# Mutating a nanobody against Sphingobium plastocyanin

The target was plastocyanin from Sphingobium: MGRFQSLATAIAGAALLAPPPAGATPRGHVVVIANMKFGPVPPHLKAGDTIIWINKDIIRHTATAKDQTFHVDLPPGGSGKTVVPGPGRHAFYCVYHPTMTGLLSASK

The starting nanobody, numbered sequentially like the target, was: QVQLQESGGGLVQPGGSLRLSCAASGSDVRIINLGWYRQAPGKQREQVATISDTGTTNYADSVKGRFTISRDNAKNTVYLQMNSLKPEDTAVYYCNALSVDRGGRSGNSWGQGTQVTVSS

Modelled complex:
């Protein structure tokens, strides 16, 4: 049983930083990957928000924007984070399963 | 840290062929996807063709049947065979590598670009 207690100590150092400005605080959004499909992508993403990708499949996936504005590698059962890119529509796919596609739409 | 070196661009007549090469080098990373993007003057950069570390390929619709991507894993080198070239294939072609380091962090690296010109 490995616990990542060092994760908490690294975050504790950030307590000396000023809080982010109001209205500029990034929001977190979850996209679930299961059954060889990307789940629903929230429709009101803003540039700078975080997407948390959760891979519930037993095989490796990626979420890779065709315009290269984001990419994350997702081991079986793993998770990862990307930052929502600048405004516009960003098609994305899994590099191992190119017919596994999704669309991410972002605003300012 | 991934470094990319492109070669093989040039001037060719419509209907001609070119082969682009891109050698990838780097330590402490796994290169999970290699490929080619292109940017024509006044246009956005677009994906042309990619190949994963497991051999999975992806092609833009505009090049299917004319371009073939391949990878030599021993040399960490990707090739783009471009046949039946058209004037609309004229662009700077960039090699791209997606990587993952030992900590699971993703990386994205670009070459300097090589010019392909298809013209009479």
């Amino acid at each position: 049983m490995g616990r990542f207690q060092s994760l908490a100590t690294a975050i504790a150092g950030a307590a000396l930083l000023a809080p982010p400005p109001a209205g500029a605080t990034p929001r977190g959004h979850v996209v679930v990957i299961a059954n060889m499909k990307f789940g629903p992508v929230p429709p009101h993403l803003k540039a700078g928000d975080t997407i948390i990708w959760i891979n519930k499949d037993i095989i490796r996936h990626t979420a890779t924007a065709k315009d290269q504005t984001f990419h994350v590698d997702l081991p079986p059962g793993g998770s990862g984070k990307t930052v929502v890119p600048g405004p516009g529509r960003h098609a994305f796919y899994c590099v191992y399963h190119p017919t596994m596609t999704g669309l991410l739409s972002a605003s300012k | 840290q991934v470094q990319l070196q492109e070669s093989g661009g040039g001037l060719v007549q419509p209907g001609g062929s070119l082969r682009l090469s891109c050698a990838a080098s780097g330590s402490d990373v796994r290169i999970i996807n290699l490929g080619w993007y292109r940017q024509a003057p006044g246009k956005q950069r677009e994906q042309v063709a990619t190949i994963s570390d497991t051999g999975t390929t992806n092609y833009a619709d505009s090049v299917k049947g004319r371009f073939t991507i391949s990878r030599d894993n021993a040399k960490n080198t990707v090739y783009l065979q471009m046949n039946s070239l058209k004037p609309e294939d004229t662009a700077v072609y960039y090699c791209n590598a997606l990587s993952v380091d030992r900590g699971g962090r993703s990386g994205n690296s670009w070459g300097q670009g090589t010019q392909v010109t298809v013209s009479s």

All structures and binding outcomes here came from computational prediction, and none was measured in an experiment.

1. Binding was evaluated for I32V, in the binder's CDR1, which neither helped nor hurt in the prediction. Isoleucine had rested against target H71, whereas valine, one carbon smaller, lay against target Y96. Binder R30 also gained a salt bridge to target D73 and a hydrogen bond to Y96. These new contacts brought no net benefit, and the starting design remained the template.

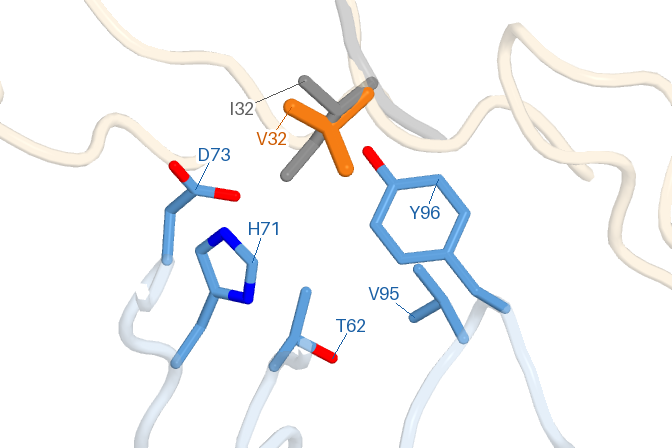
I32V near target T62, H71, D73, V95 and Y96, with the old side chain in gray, the new one in orange and target residues in blue. These views use one predicted model apiece and draw its polar contacts as dashes; a bond that most other predictions lack is treated as absent in the text.

2. Together, the CDR3 mutations N96D and N108G probably left the binder holding the target far less tightly, by prediction. Binder N96 had hydrogen-bonded to target Q68, which N108 only grazed, and the variant could not be placed reliably. Aspartate adds a charge and glycine loosens the backbone, but the two effects could not be separated.

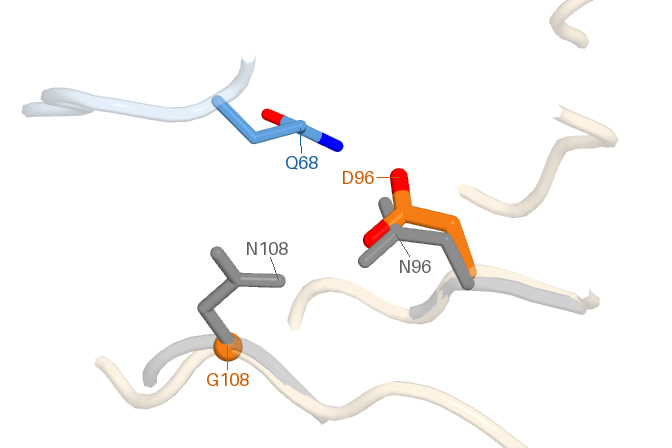
N96D and N108G near target Q68, with the variant overlaid on the earlier pose.

3. For D53V, in CDR2, the computed call was much worse. The binder's aspartate had hydrogen-bonded to target Y96, and with valine no dependable binding arrangement emerged. Valine's side chain cannot form hydrogen bonds, so losing this polar link may have contributed.

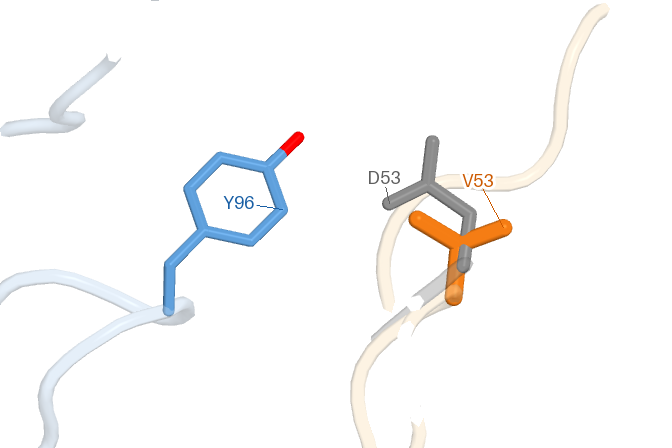
D53V beside target Y96.

4. The CDR3 mutation L98F neither helped nor hurt predicted binding. Leucine had nestled against target Q68 and H71, while the larger phenylalanine met T62, H71 and V72. Binder N108 gained contact with H71 as I32 lost it. The position apparently had room for another hydrophobic side chain, but the template kept leucine.

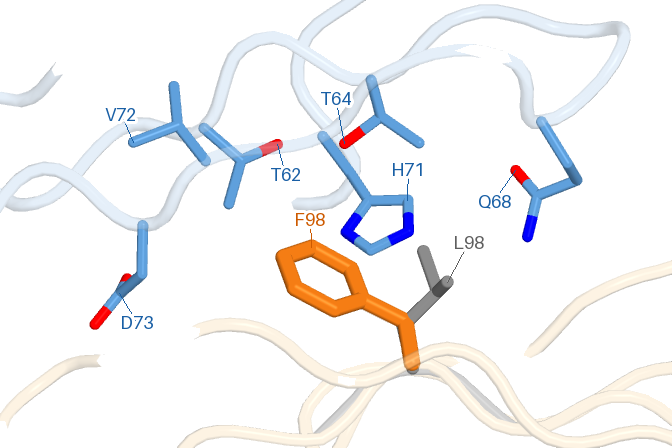
L98F among target T62, T64, Q68, H71, V72 and D73.

5. N108P, in CDR3, probably made the binder hold the target more tightly, according to the prediction. Asparagine had only brushed target Q68, whereas proline sat firmly against it. Proline's ring offers a nonpolar surface and restricts the backbone, either of which might have helped seat the loop. This variant became the template.

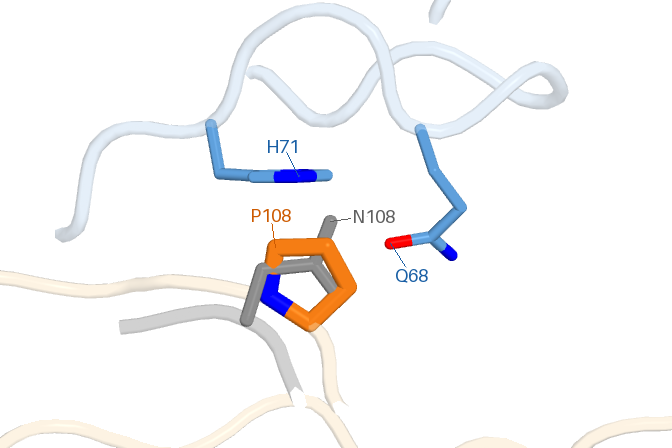
N108P near target Q68 and H71.

6. For N33R, in CDR1, the predicted verdict was much worse. The binder's asparagine had leaned on V95, in a target loop, and the arginine variant found no trustworthy pose. A long, charged side chain was plausibly a poor match for a site against a hydrophobic valine.

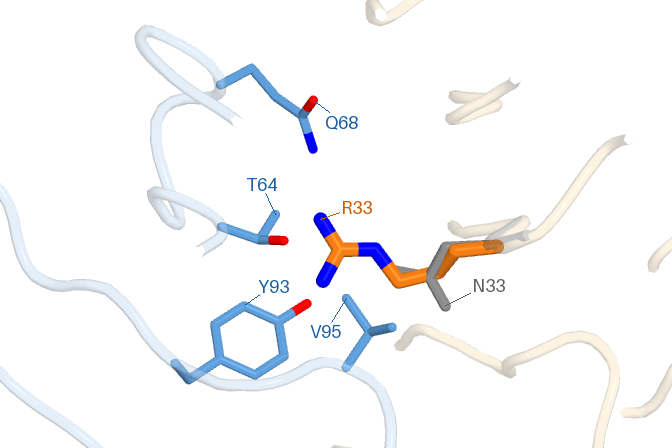
N33R near target T64, Q68, Y93 and V95, with the variant overlaid on the earlier pose.

7. Binding was evaluated for D53Y, in CDR2, which hurt the prediction greatly. Aspartate had both hydrogen-bonded to and lain against target Y96. Tyrosine kept a hydrogen bond there but leaned on V95, and the binder shifted. Binder N33 left V95 for Q68, and Y37 traded its hydrogen bonds to Q68 and the K66 backbone for one to the D67 backbone. Taken with D53V, this suggested that the position needed a side chain both compact and polar.

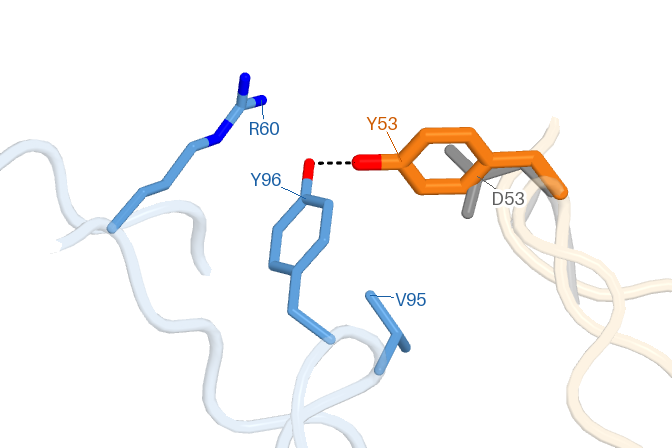
D53Y near target R60, V95 and Y96, with the old binder overlaid on the new pose.

8. With T57L, in CDR2, the binder was expected to hold the target about as tightly as before. Threonine and leucine alike made only glancing contact with target P98, so the added hydrophobic surface probably had little to bury against. The mutation was not kept.

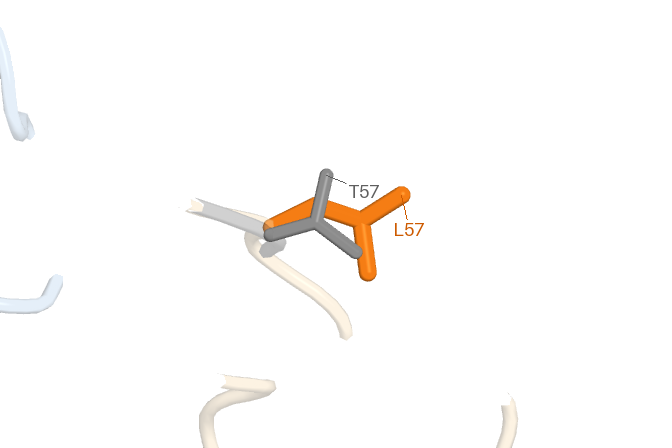
T57L, with the old binder overlaid on the new pose and no target residue near enough to draw.

9. For I32L, in CDR1, the computed call was worse. In this template, isoleucine only skimmed target T62 and Y96, while leucine pressed against D73, a carboxylate with little to offer a hydrocarbon. Since valine had been tolerated earlier, the position may have preferred a side chain that branches close to the backbone.

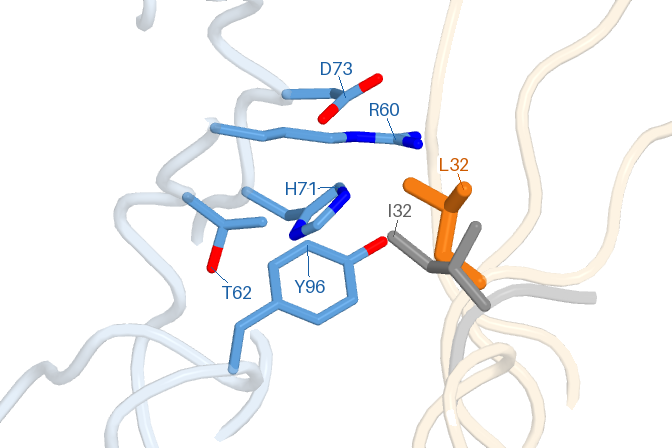
I32L among target R60, T62, H71, D73 and Y96.

10. The CDR3 mutation N96S badly hurt predicted binding. Serine still hydrogen-bonded to target Q68, as asparagine had, although binder S106 lost its hydrogen bond to the target H71 backbone. These contact changes did not readily explain so large a drop. Simply having a bond to Q68 was evidently not enough, and asparagine's size or shape may have mattered.

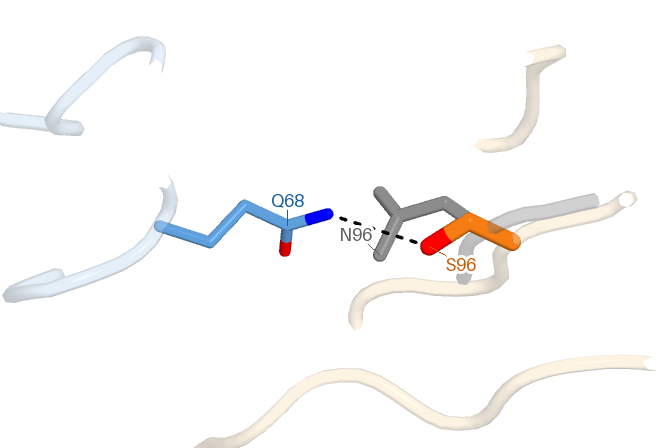
N96S beside target Q68.

11. S52L, in CDR2, probably left the binder far less tightly bound, as modelled. The small serine had fitted against target Y96, and the leucine variant yielded no credible complex. Although leucine often suits an aromatic neighbor, there may have been no room for it here.

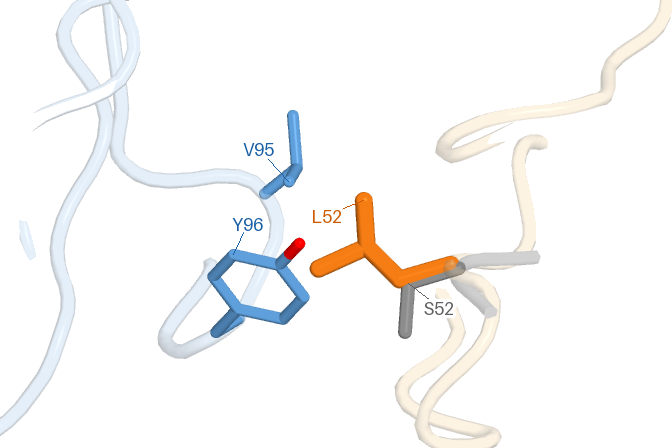
S52L near target V95 and Y96, with the variant overlaid on the earlier pose.

12. For T56G in CDR2 combined with N96D in CDR3, the predicted verdict was much worse. Binder T56 had contacted target Y96 and P98, and binder N96 had hydrogen-bonded to Q68. The variant's placement was too uncertain to read contacts from. Glycine removed a packing surface, but N96D had now appeared in both failed pairs, which made it a suspect without isolating it.

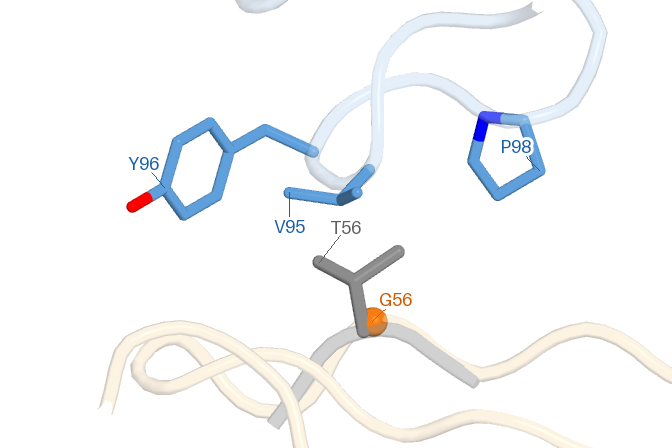
T56G near target V95, Y96 and P98, with the variant overlaid on the earlier pose.

13. Binding was evaluated for S106K, in CDR3, which made no real difference to the prediction. Serine had hydrogen-bonded to the backbone of target H71, while the flexible lysine found no lasting partner. The bond from binder N96 to target Q68 also disappeared. Neither bond therefore seemed essential by itself, and the template stayed unchanged.

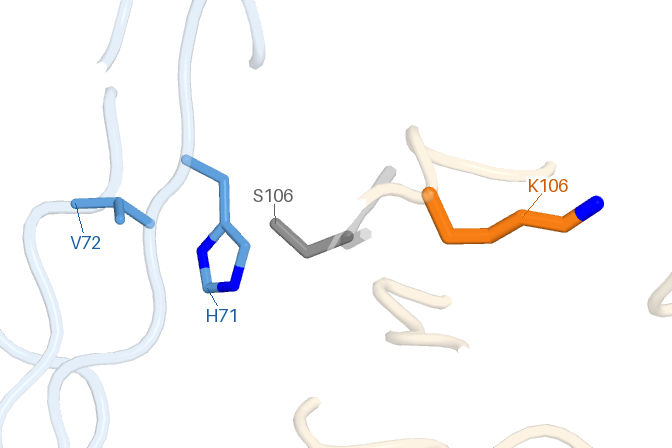
S106K near target H71 and V72.

14. N33L, in CDR1, was expected to leave the binder gripping the target more tightly. Like asparagine, leucine lay against target V95, but it offered a nonpolar surface of similar size. That match probably explained the gain, and it agreed with the failure of the long, charged arginine. The gain came even though binder S106 lost its bond to the H71 backbone and W110 lost contact with Q68. This variant became the template.

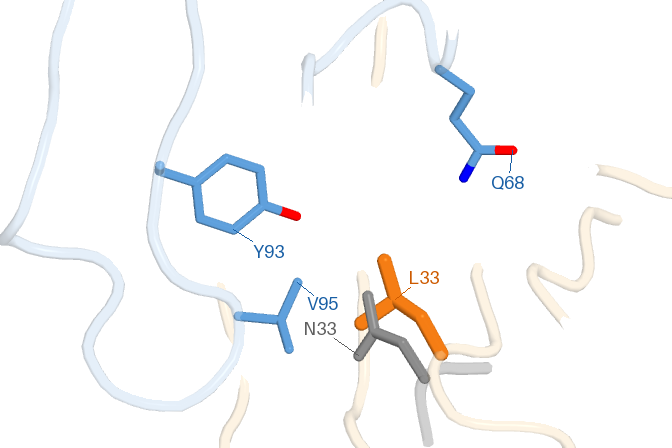
N33L among target Q68, Y93 and V95.

15. For the CDR2 pair T54R and T57I, the computed call was better. Arginine kept threonine's contact with target Y96, although it brought a positive charge close to target R60. Isoleucine, like threonine before it, stayed at the fringe of P98. Arginine's long side chain may have covered the Y96 ring well enough to offset any repulsion, but neither mutation was tested alone. Both were carried into the template.

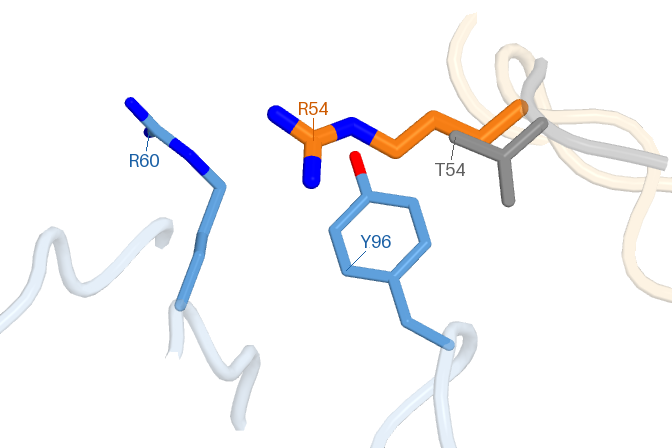
T54R near target R60 and Y96.

16. The CDR3 mutation L98N sharply hurt predicted binding. Leucine had fitted against target Q68 and H71. Asparagine still touched H71 and formed a hydrogen bond to Q68, while binder W110 regained contact with Q68 and S106 lost contact with H71. Because phenylalanine had been tolerated, the likely need here was hydrophobic bulk, which a new hydrogen bond could not replace.

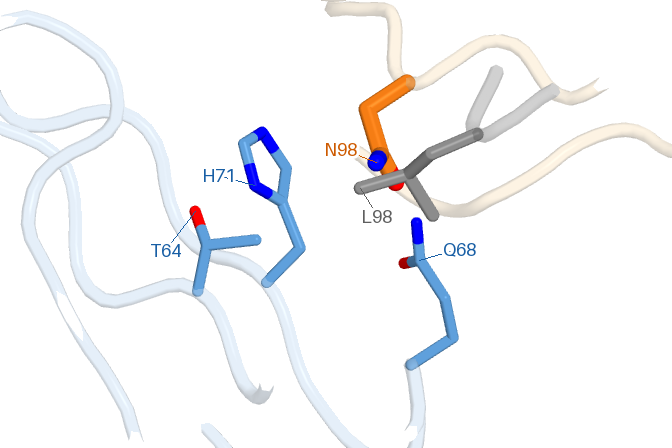
L98N near target T64, Q68 and H71.

The best design was variant 15, which carried N33L, T54R, T57I and N108P. It was predicted to bind far better than the starting nanobody, and its interface was modelled with confidence.

Its sequence was: QVQLQESGGGLVQPGGSLRLSCAASGSDVRIILLGWYRQAPGKQREQVATISDRGTINYADSVKGRFTISRDNAKNTVYLQMNSLKPEDTAVYYCNALSVDRGGRSGPSWGQGTQVTVSS

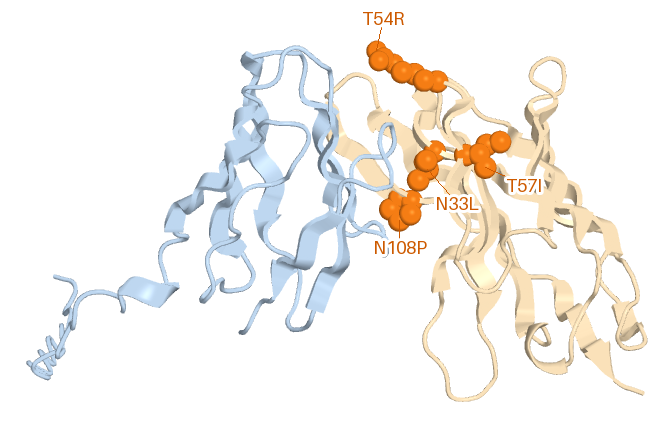
The final complex, with the target in pale blue, the binder in pale orange and side chains that differ from the start as orange spheres.

Against this target, the predictions favored a close fit around the loop bearing V95, Y96 and P98. On the binder, that meant leucine at 33 against V95, and a small serine at 52 and a hydrogen-bonding aspartate at 53 against Y96. R54, T56 and N58 completed the cover of Y96 and P98, although their individual contributions were not isolated.

Around target Q68 and the strand residue H71, the predictions favored asparagine at binder position 96, a hydrophobic leucine or phenylalanine at 98, proline at 108, and isoleucine or valine at 32. The binder's framework also took part, with Y37 hydrogen-bonded to Q68 and the K66 backbone and Q47 to Y93, though neither was mutated. Positions 57 and 106 tolerated change.

The predictions argued against arginine at binder position 33, leucine at 32 or 52, valine or tyrosine at 53, serine and possibly aspartate at 96, and asparagine at 98. Overall, they favored side chains whose size and polarity matched the local surface, and extra hydrogen bonds did not by themselves make a design better.